The target is a bacterial DUF1508 domain-containing protein.

Target sequence: MFEVFQSESTGKFYFRLKAGNGEVILQSQAYKDKSGALNGVESVKKNGASEDNFETKEAANGKGYFLLKAGNGQTIGQSQQYKTASGLKNGIQSIIKNSGGEVKDLTA

Starting nanobody, numbered sequentially along the chain: EVQLLESGGGEVQPGGSLRLSCAASGFIIEFQFMSWYRQAPGKQREWVSTISQNGTTEYAESVKGRFTISRDNAKNTLYLQMSSLRAEDTAVYYCATLAFPPDRLQRSDVKEYWGQGTLVTVKP

All structures and binding outcomes described here are computed predictions rather than measurements.

The first candidate carries V110Q in CDR3, where the binder's Val110 rests against the target's strand residues Leu67 and Gln78. Predicted affinity after V110Q is reduced relative to the starting design, which remains the template, the best design so far and the basis for further edits. Gln110 cannot be placed reliably, so its contacts are unknown, but a longer, polar side chain may suit the nonpolar surface of Leu67 poorly.

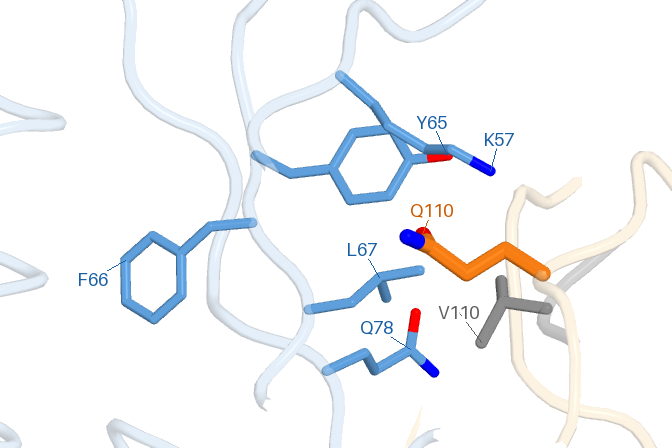
V110Q overlaid on the template's pose, with the old side chain in gray, the new one in orange, and target residues including Tyr65, Leu67 and Gln78 in blue. Throughout, dashed lines are the polar contacts of just the one model drawn; only those that persist from model to model count as bonds in the text.

F33Y adds a hydroxyl to a CDR1 ring that lies against Gln80 and Gln81 in a target loop. The binder with F33Y is predicted to outbind the template and takes its place. Tyr33 preserves the packing and adds a hydrogen bond to the backbone of Gln81. The gain probably comes from making this polar contact without giving up the ring.

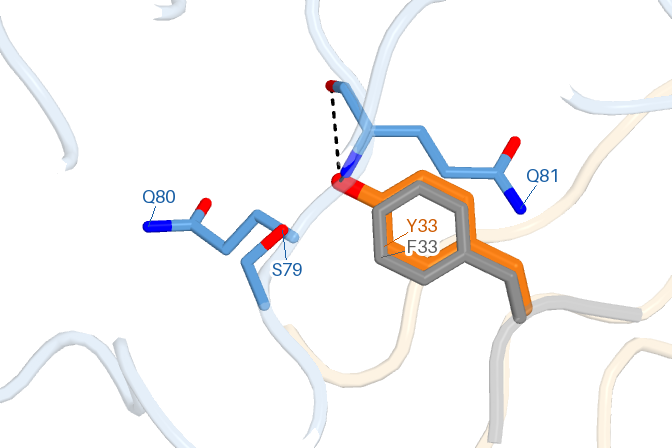
F33Y beside target Ser79, Gln80 and Gln81.

The next candidate pairs S35N in CDR1 with L98I in CDR3. The binder's Ser35 only grazes target Asn61, while its Leu98 sits against target Ala59 and Tyr65. The computed effect on binding is negative, and neither edit is kept. Asn35 forms a hydrogen bond to Asn61 and Ile98 retains both of the leucine's partners, so the contacts do not explain the decline.

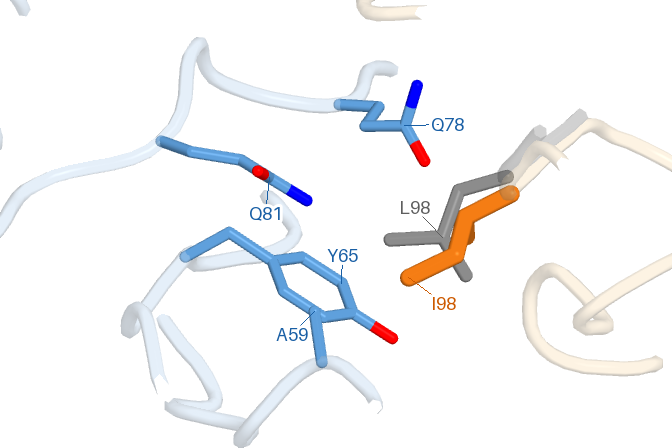
L98I with target Ala59, Tyr65, Gln78 and Gln81.

F31R replaces a CDR1 phenylalanine that meets Phe5, Tyr14 and Gln27 on the target's strands. Judged against the template, F31R confers diminished predicted binding and is set aside. The modelled placement is too uncertain to assign contacts to Arg31. A flexible, charged side chain is plausibly a poor match for this largely aromatic patch, particularly with target Arg16 nearby.

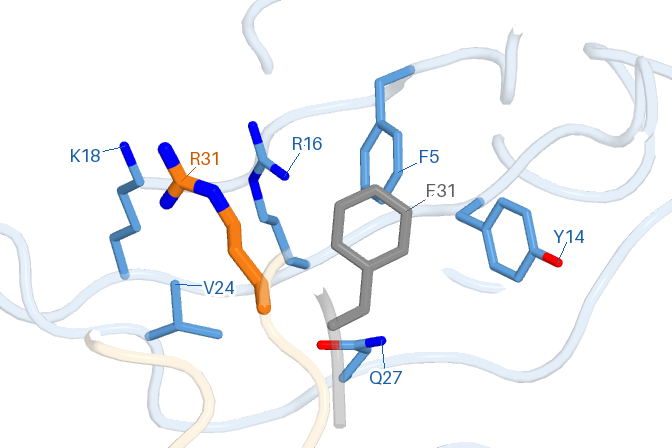
F31R among target Phe5, Tyr14, Arg16 and Gln27.

Here Y33K and L98R are examined together. In the template, Tyr33 engages target Gln80 and Gln81, and Leu98 touches target Ala59 and Tyr65. Predicted binding is greatly diminished, and the template stands. Neither new residue can be positioned with confidence. Placing positive charges at two packing sites probably disrupts the fit, although the share due to each edit is unknown.

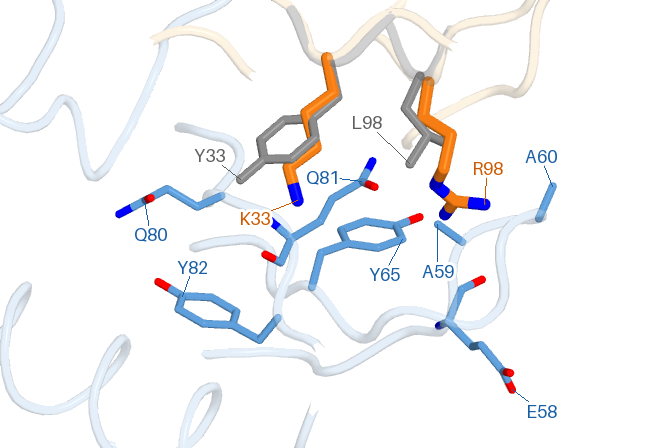
Y33K and L98R overlaid on the template's pose, near target Ala59, Tyr65, Gln80 and Gln81.

Y33Q alone exchanges the CDR1 tyrosine, which lies along target Gln80 and Gln81 and bonds to the latter's backbone, for an amide. Modelled affinity after Y33Q is reduced, so Tyr33 stays. Gln33 touches Gln81 and forms a hydrogen bond with it, but loses Gln80 and the backbone bond. Hydrogen bonding by itself seems not to replace the broad surface of a ring.

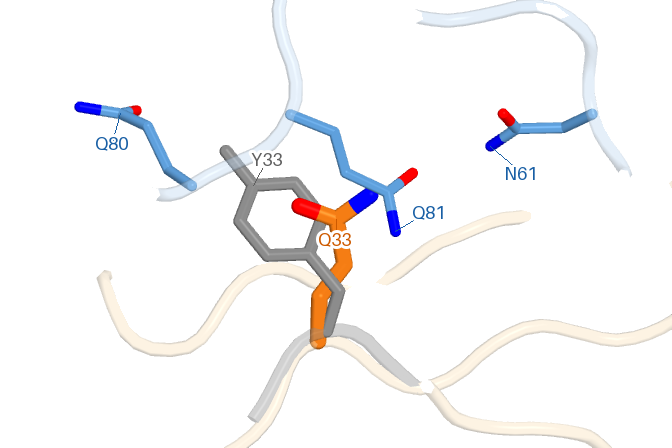
Y33Q with target Asn61, Gln80 and Gln81.

T56H alters a CDR2 threonine that has no steady contact with the target. The binder with T56H is expected to outbind the template, and the edit is carried forward. His56 leans against the target's loop residue Glu23 and forms a hydrogen bond to it, while the binder's Asn54 gains its own bond to Glu23 and contact with target Val24. Histidine likely supplies the reach that threonine lacks, along with a donor suited to a carboxylate.

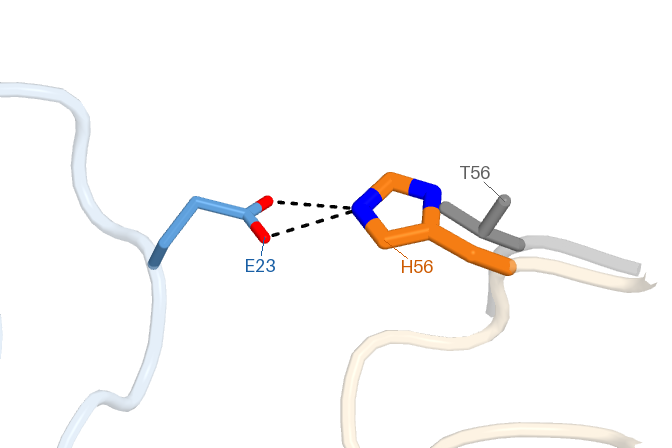
T56H next to target Glu23.

One candidate combines I28D and F31Y in CDR1 with R104P in CDR3. In the template, Ile28 touches target Thr10 and Tyr14, Phe31 covers target Phe5, Tyr14 and Gln27, and Arg104 has no persistent partner. The joint effect on predicted binding is positive, and all three edits enter the template. Asp28 keeps the earlier packing and adds hydrogen bonds to target Ser7, Thr10 and Tyr14. Tyr31 has the same partners as the phenylalanine, and Pro104 makes no steady contact. A carboxylate among hydroxyl-bearing side chains is the most visible explanation, but no edit is tested separately.

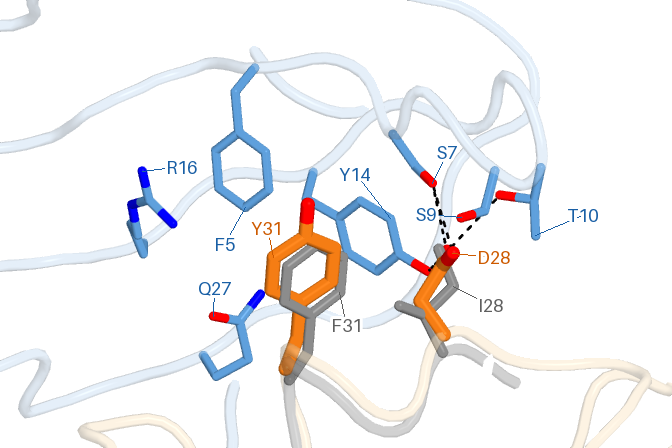
I28D and F31Y with target Phe5, Ser7, Thr10, Tyr14 and Gln27.

D28Y and S35D both fall in CDR1, where Asp28 bonds to target Ser7, Thr10 and Tyr14 and Ser35 has no stable contact. Judged against the template, the pair confers sharply diminished binding in the prediction and is dropped. Tyr28 merely rests on Ser7, and the binder's Tyr31 loses contact with Tyr14. Asp35 gains a hydrogen bond to target Asn61 and CDR3 picks up contacts, but these apparently cannot offset the lost polar network. The new charge at position 35 may also carry a cost.

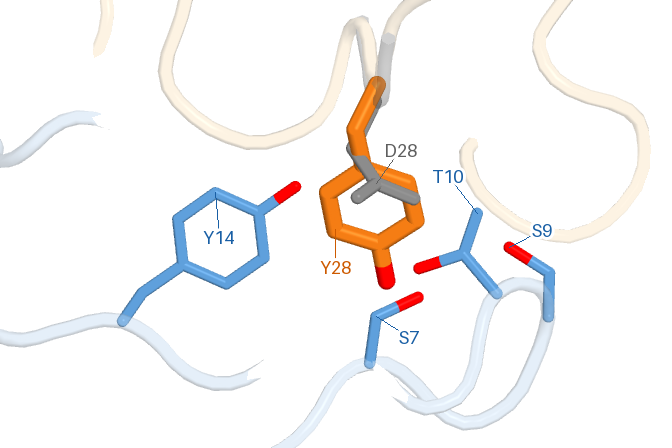
D28Y beside target Ser7, Ser9, Thr10 and Tyr14.

Here N54Y in CDR2 and D109N in CDR3 are examined. The binder's Asn54 bonds to target Glu23 and the Val24 backbone. Its Asp109 forms salt bridges with target Lys57 and Lys69 and a hydrogen bond to Thr75, though it lies near the like-charged Glu55. Computed binding is diminished, leaving the template unchanged. Tyr54 keeps the backbone bond but not the bond to Glu23, which the binder's His56 also releases. Asn109 has only a hydrogen bond to Lys57. These losses likely outweigh any relief from repulsion by Glu55.

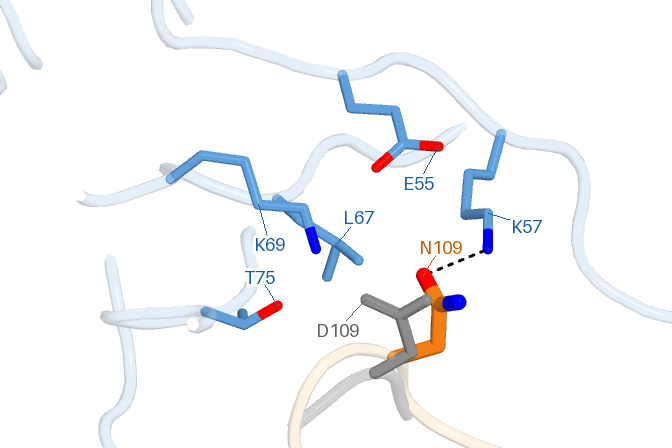
D109N among target Glu55, Lys57, Lys69 and Thr75.

Y31L puts an aliphatic side chain in place of the CDR1 ring that contacts target Phe5, Tyr14 and Gln27. Predicted affinity after Y31L is essentially unchanged, and the template keeps Tyr31. Leu31 covers the same residues, while the binder's Asp28 trades its bonds to target Thr10 and Tyr14 for one to Ser9. Position 31 appears to need hydrophobic bulk more than aromaticity or a hydroxyl.

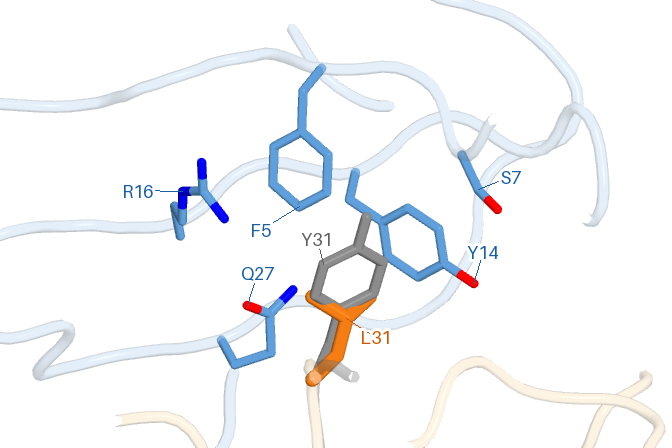
Y31L against target Phe5, Tyr14 and Gln27.

Y31E and N54A change the binder's Tyr31, on that same patch, and Asn54, which holds target Glu23 and Val24. This binder is predicted to underperform the template by a wide margin and is not retained. Glu31 forms a salt bridge with target Arg16 but keeps only Phe5 of its former partners. Ala54 makes no lasting contact, and its CDR2 neighbors Gln53 and His56 also lose hold of the target loop. The new ion pair probably cannot repay the losses at both sites.

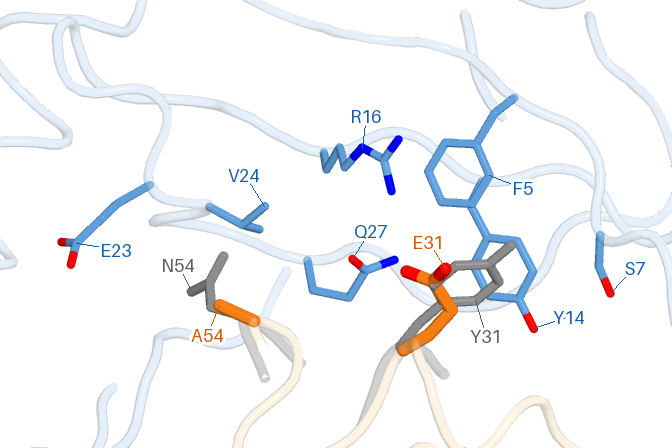
Y31E and N54A with target Phe5, Tyr14, Arg16, Glu23 and Val24.

D28G, F100R and D109E span CDR1 and CDR3. In the template, Asp28 bonds to target Ser7, Thr10 and Tyr14; Phe100 lies across target Ser28, Gln29, Thr75, Gly77 and Gln78; and Asp109 engages target Lys57, Lys69 and Thr75. The modelled effect on binding is strongly negative, and the template is retained. Gly28 scarcely reaches the target. Arg100 bonds to Gln29 but covers only that residue and Thr75, and Glu109 loses the bridge to Lys57. Any of these changes could contribute, and their effects cannot be separated.

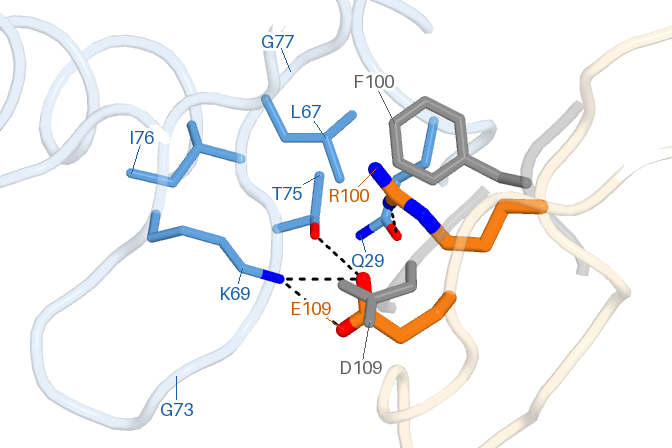
F100R and D109E near target Gln29, Lys69, Thr75 and Gly77.

H56N shortens the CDR2 residue that bonds to target Glu23, while E112V replaces a CDR3 glutamate that touches target Ala60 and bonds to its backbone. Judged against the template, these edits confer much weaker predicted binding and are discarded. Neither Asn56 nor Val112 holds a steady contact, and the binder's framework Tyr37 loses its bond to the backbone of target Asn61. Both replacements may be too short to reach their loops, and valine has no side-chain group for hydrogen bonding.

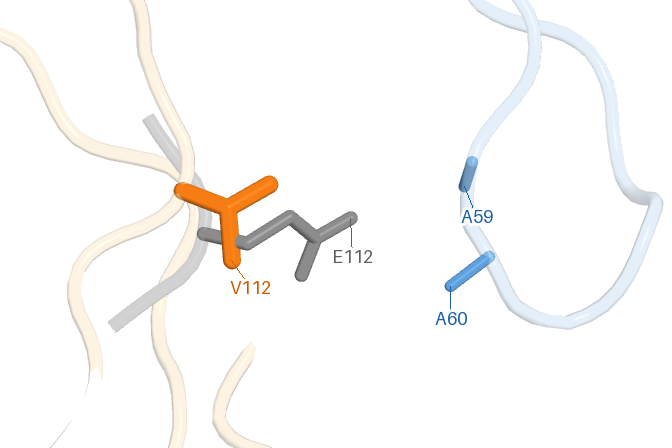
E112V beside target Ala59 and Ala60.

Here Q53F in CDR2 and S108Y in CDR3 are examined. The binder's Gln53 touches target Val24, and its Ser108 bonds through the backbone to target Thr75. Predicted binding is enhanced, and this candidate becomes the template. Phe53 spreads over target Val24, Gln27, Ser79 and Gln80. Tyr108 keeps the bond to Thr75, adds a backbone bond to target Lys69, and lies against the loop residues Gly73 and Gln74. Both rings plausibly cover surface that the smaller residues leave exposed, though either could account for most of the gain.

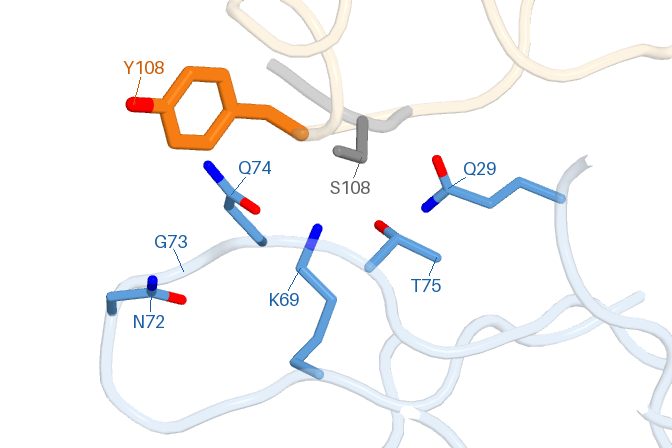
S108Y with target Lys69, Gly73, Gln74 and Thr75.

D28F, H56W and Y108T place an edit in each CDR. The template's Asp28 bonds to target Ser7, Thr10 and Tyr14, its His56 bonds to target Glu23, and its Tyr108 ring covers target Gly73 and Gln74. Computed affinity after these edits is greatly reduced, and none is kept. Phe28 touches target Ser7 and Ser9 without hydrogen bonds, Trp56 preserves the histidine's contacts, and Thr108 retains the backbone bonds but loses the packing. The contacts point toward positions 28 and 108, without ruling out a cost from the bulkier tryptophan.

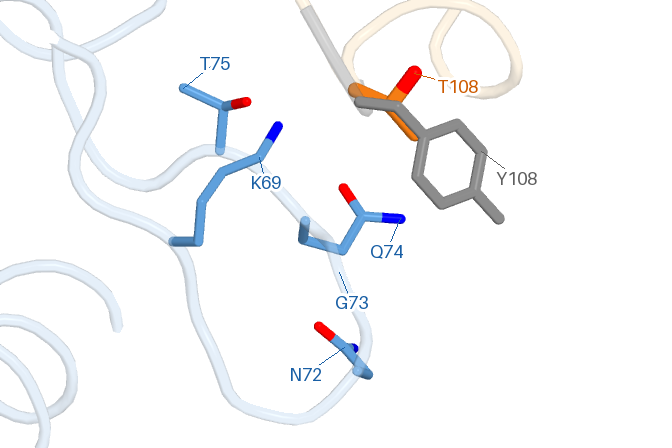
Y108T with target Lys69, Gly73, Gln74 and Thr75.

Y33N substitutes a short amide for the CDR1 ring that rests on target Gln80 and Gln81 and bonds to the Gln81 backbone. The binder with Y33N is predicted to underperform the template, which keeps its tyrosine. Asn33 bonds to the backbone of target Ser79 and still touches Gln81, but no longer meets Gln80. Despite contacts gained elsewhere, the result echoes Y33Q and suggests that ring packing matters here.

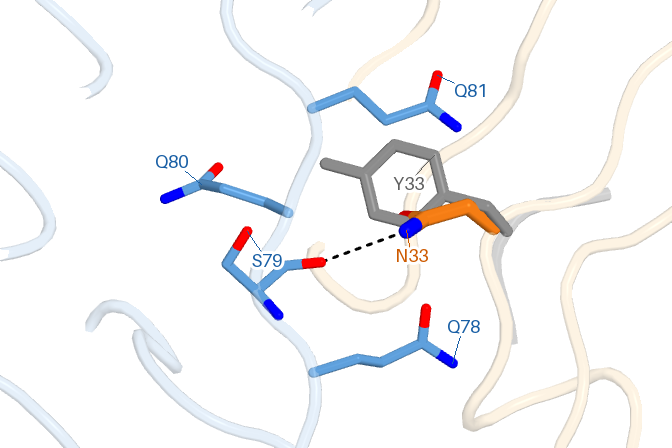
Y33N beside target Ser79, Gln80 and Gln81.

The best design of the series carries I28D, F31Y, F33Y, Q53F, T56H, R104P and S108Y. It ranks far above the starting design in predicted binding, and its interface is modelled with confidence.

Final sequence: EVQLLESGGGEVQPGGSLRLSCAASGFDIEYQYMSWYRQAPGKQREWVSTISFNGHTEYAESVKGRFTISRDNAKNTLYLQMSSLRAEDTAVYYCATLAFPPDPLQRYDVKEYWGQGTLVTVKP

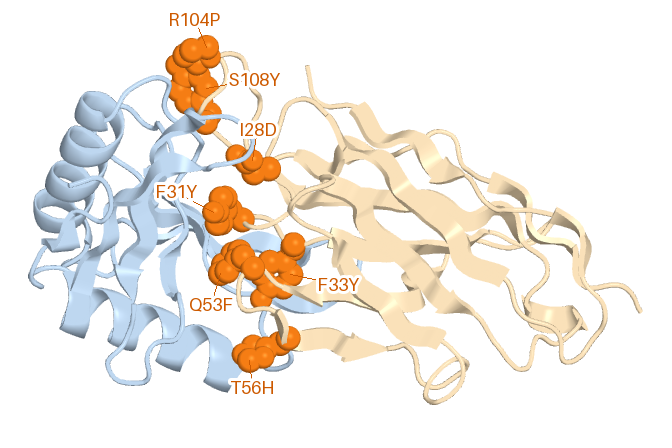
The final complex, with the target in pale blue, the binder in pale orange, and side chains that differ from the start as orange spheres.

Against this target, the predictions favor a binder that combines broad packing with well-placed polar groups. The clearest evidence comes from single edits. Binder position 33 does best with tyrosine, which both covers target Gln80 and Gln81 and reaches the backbone. Position 31 suits an uncharged, hydrophobic side chain against target Phe5 and Tyr14, with leucine serving about as well as tyrosine. At position 110, valine is preferred to glutamine beside target Leu67.

The other preferences rest partly or wholly on combined edits. In CDR1, the predictions favor Asp28 as a compact acceptor for target Ser7, Thr10 and Tyr14. In CDR2, they favor hydrogen-bond donors facing target Glu23, namely Asn54 and the individually tested His56, with a ring at position 53. In CDR3, they favor aromatic residues at 100 and 108, leucine at 98 against target Tyr65, aspartate at 109 near target Lys57, and glutamate at 112 reaching target Ala60. The binder's Tyr37, Trp47 and Trp114 around target Ala60 and Asn61, and its Glu58 paired with target Lys63 and Lys83, also support the modelled interface, as does its Arg107 along target Gln74 and Thr75, but none of these is varied.

The predictions disfavor charge at binder position 31 and amides at 33. With less certainty, they also disfavor positive charge at 33, 98 or 100, a ring or glycine at 28, and shorter side chains at 54, 56, 108 or 112. A new hydrogen bond or salt bridge does not appear to pay when it comes at the expense of existing packing.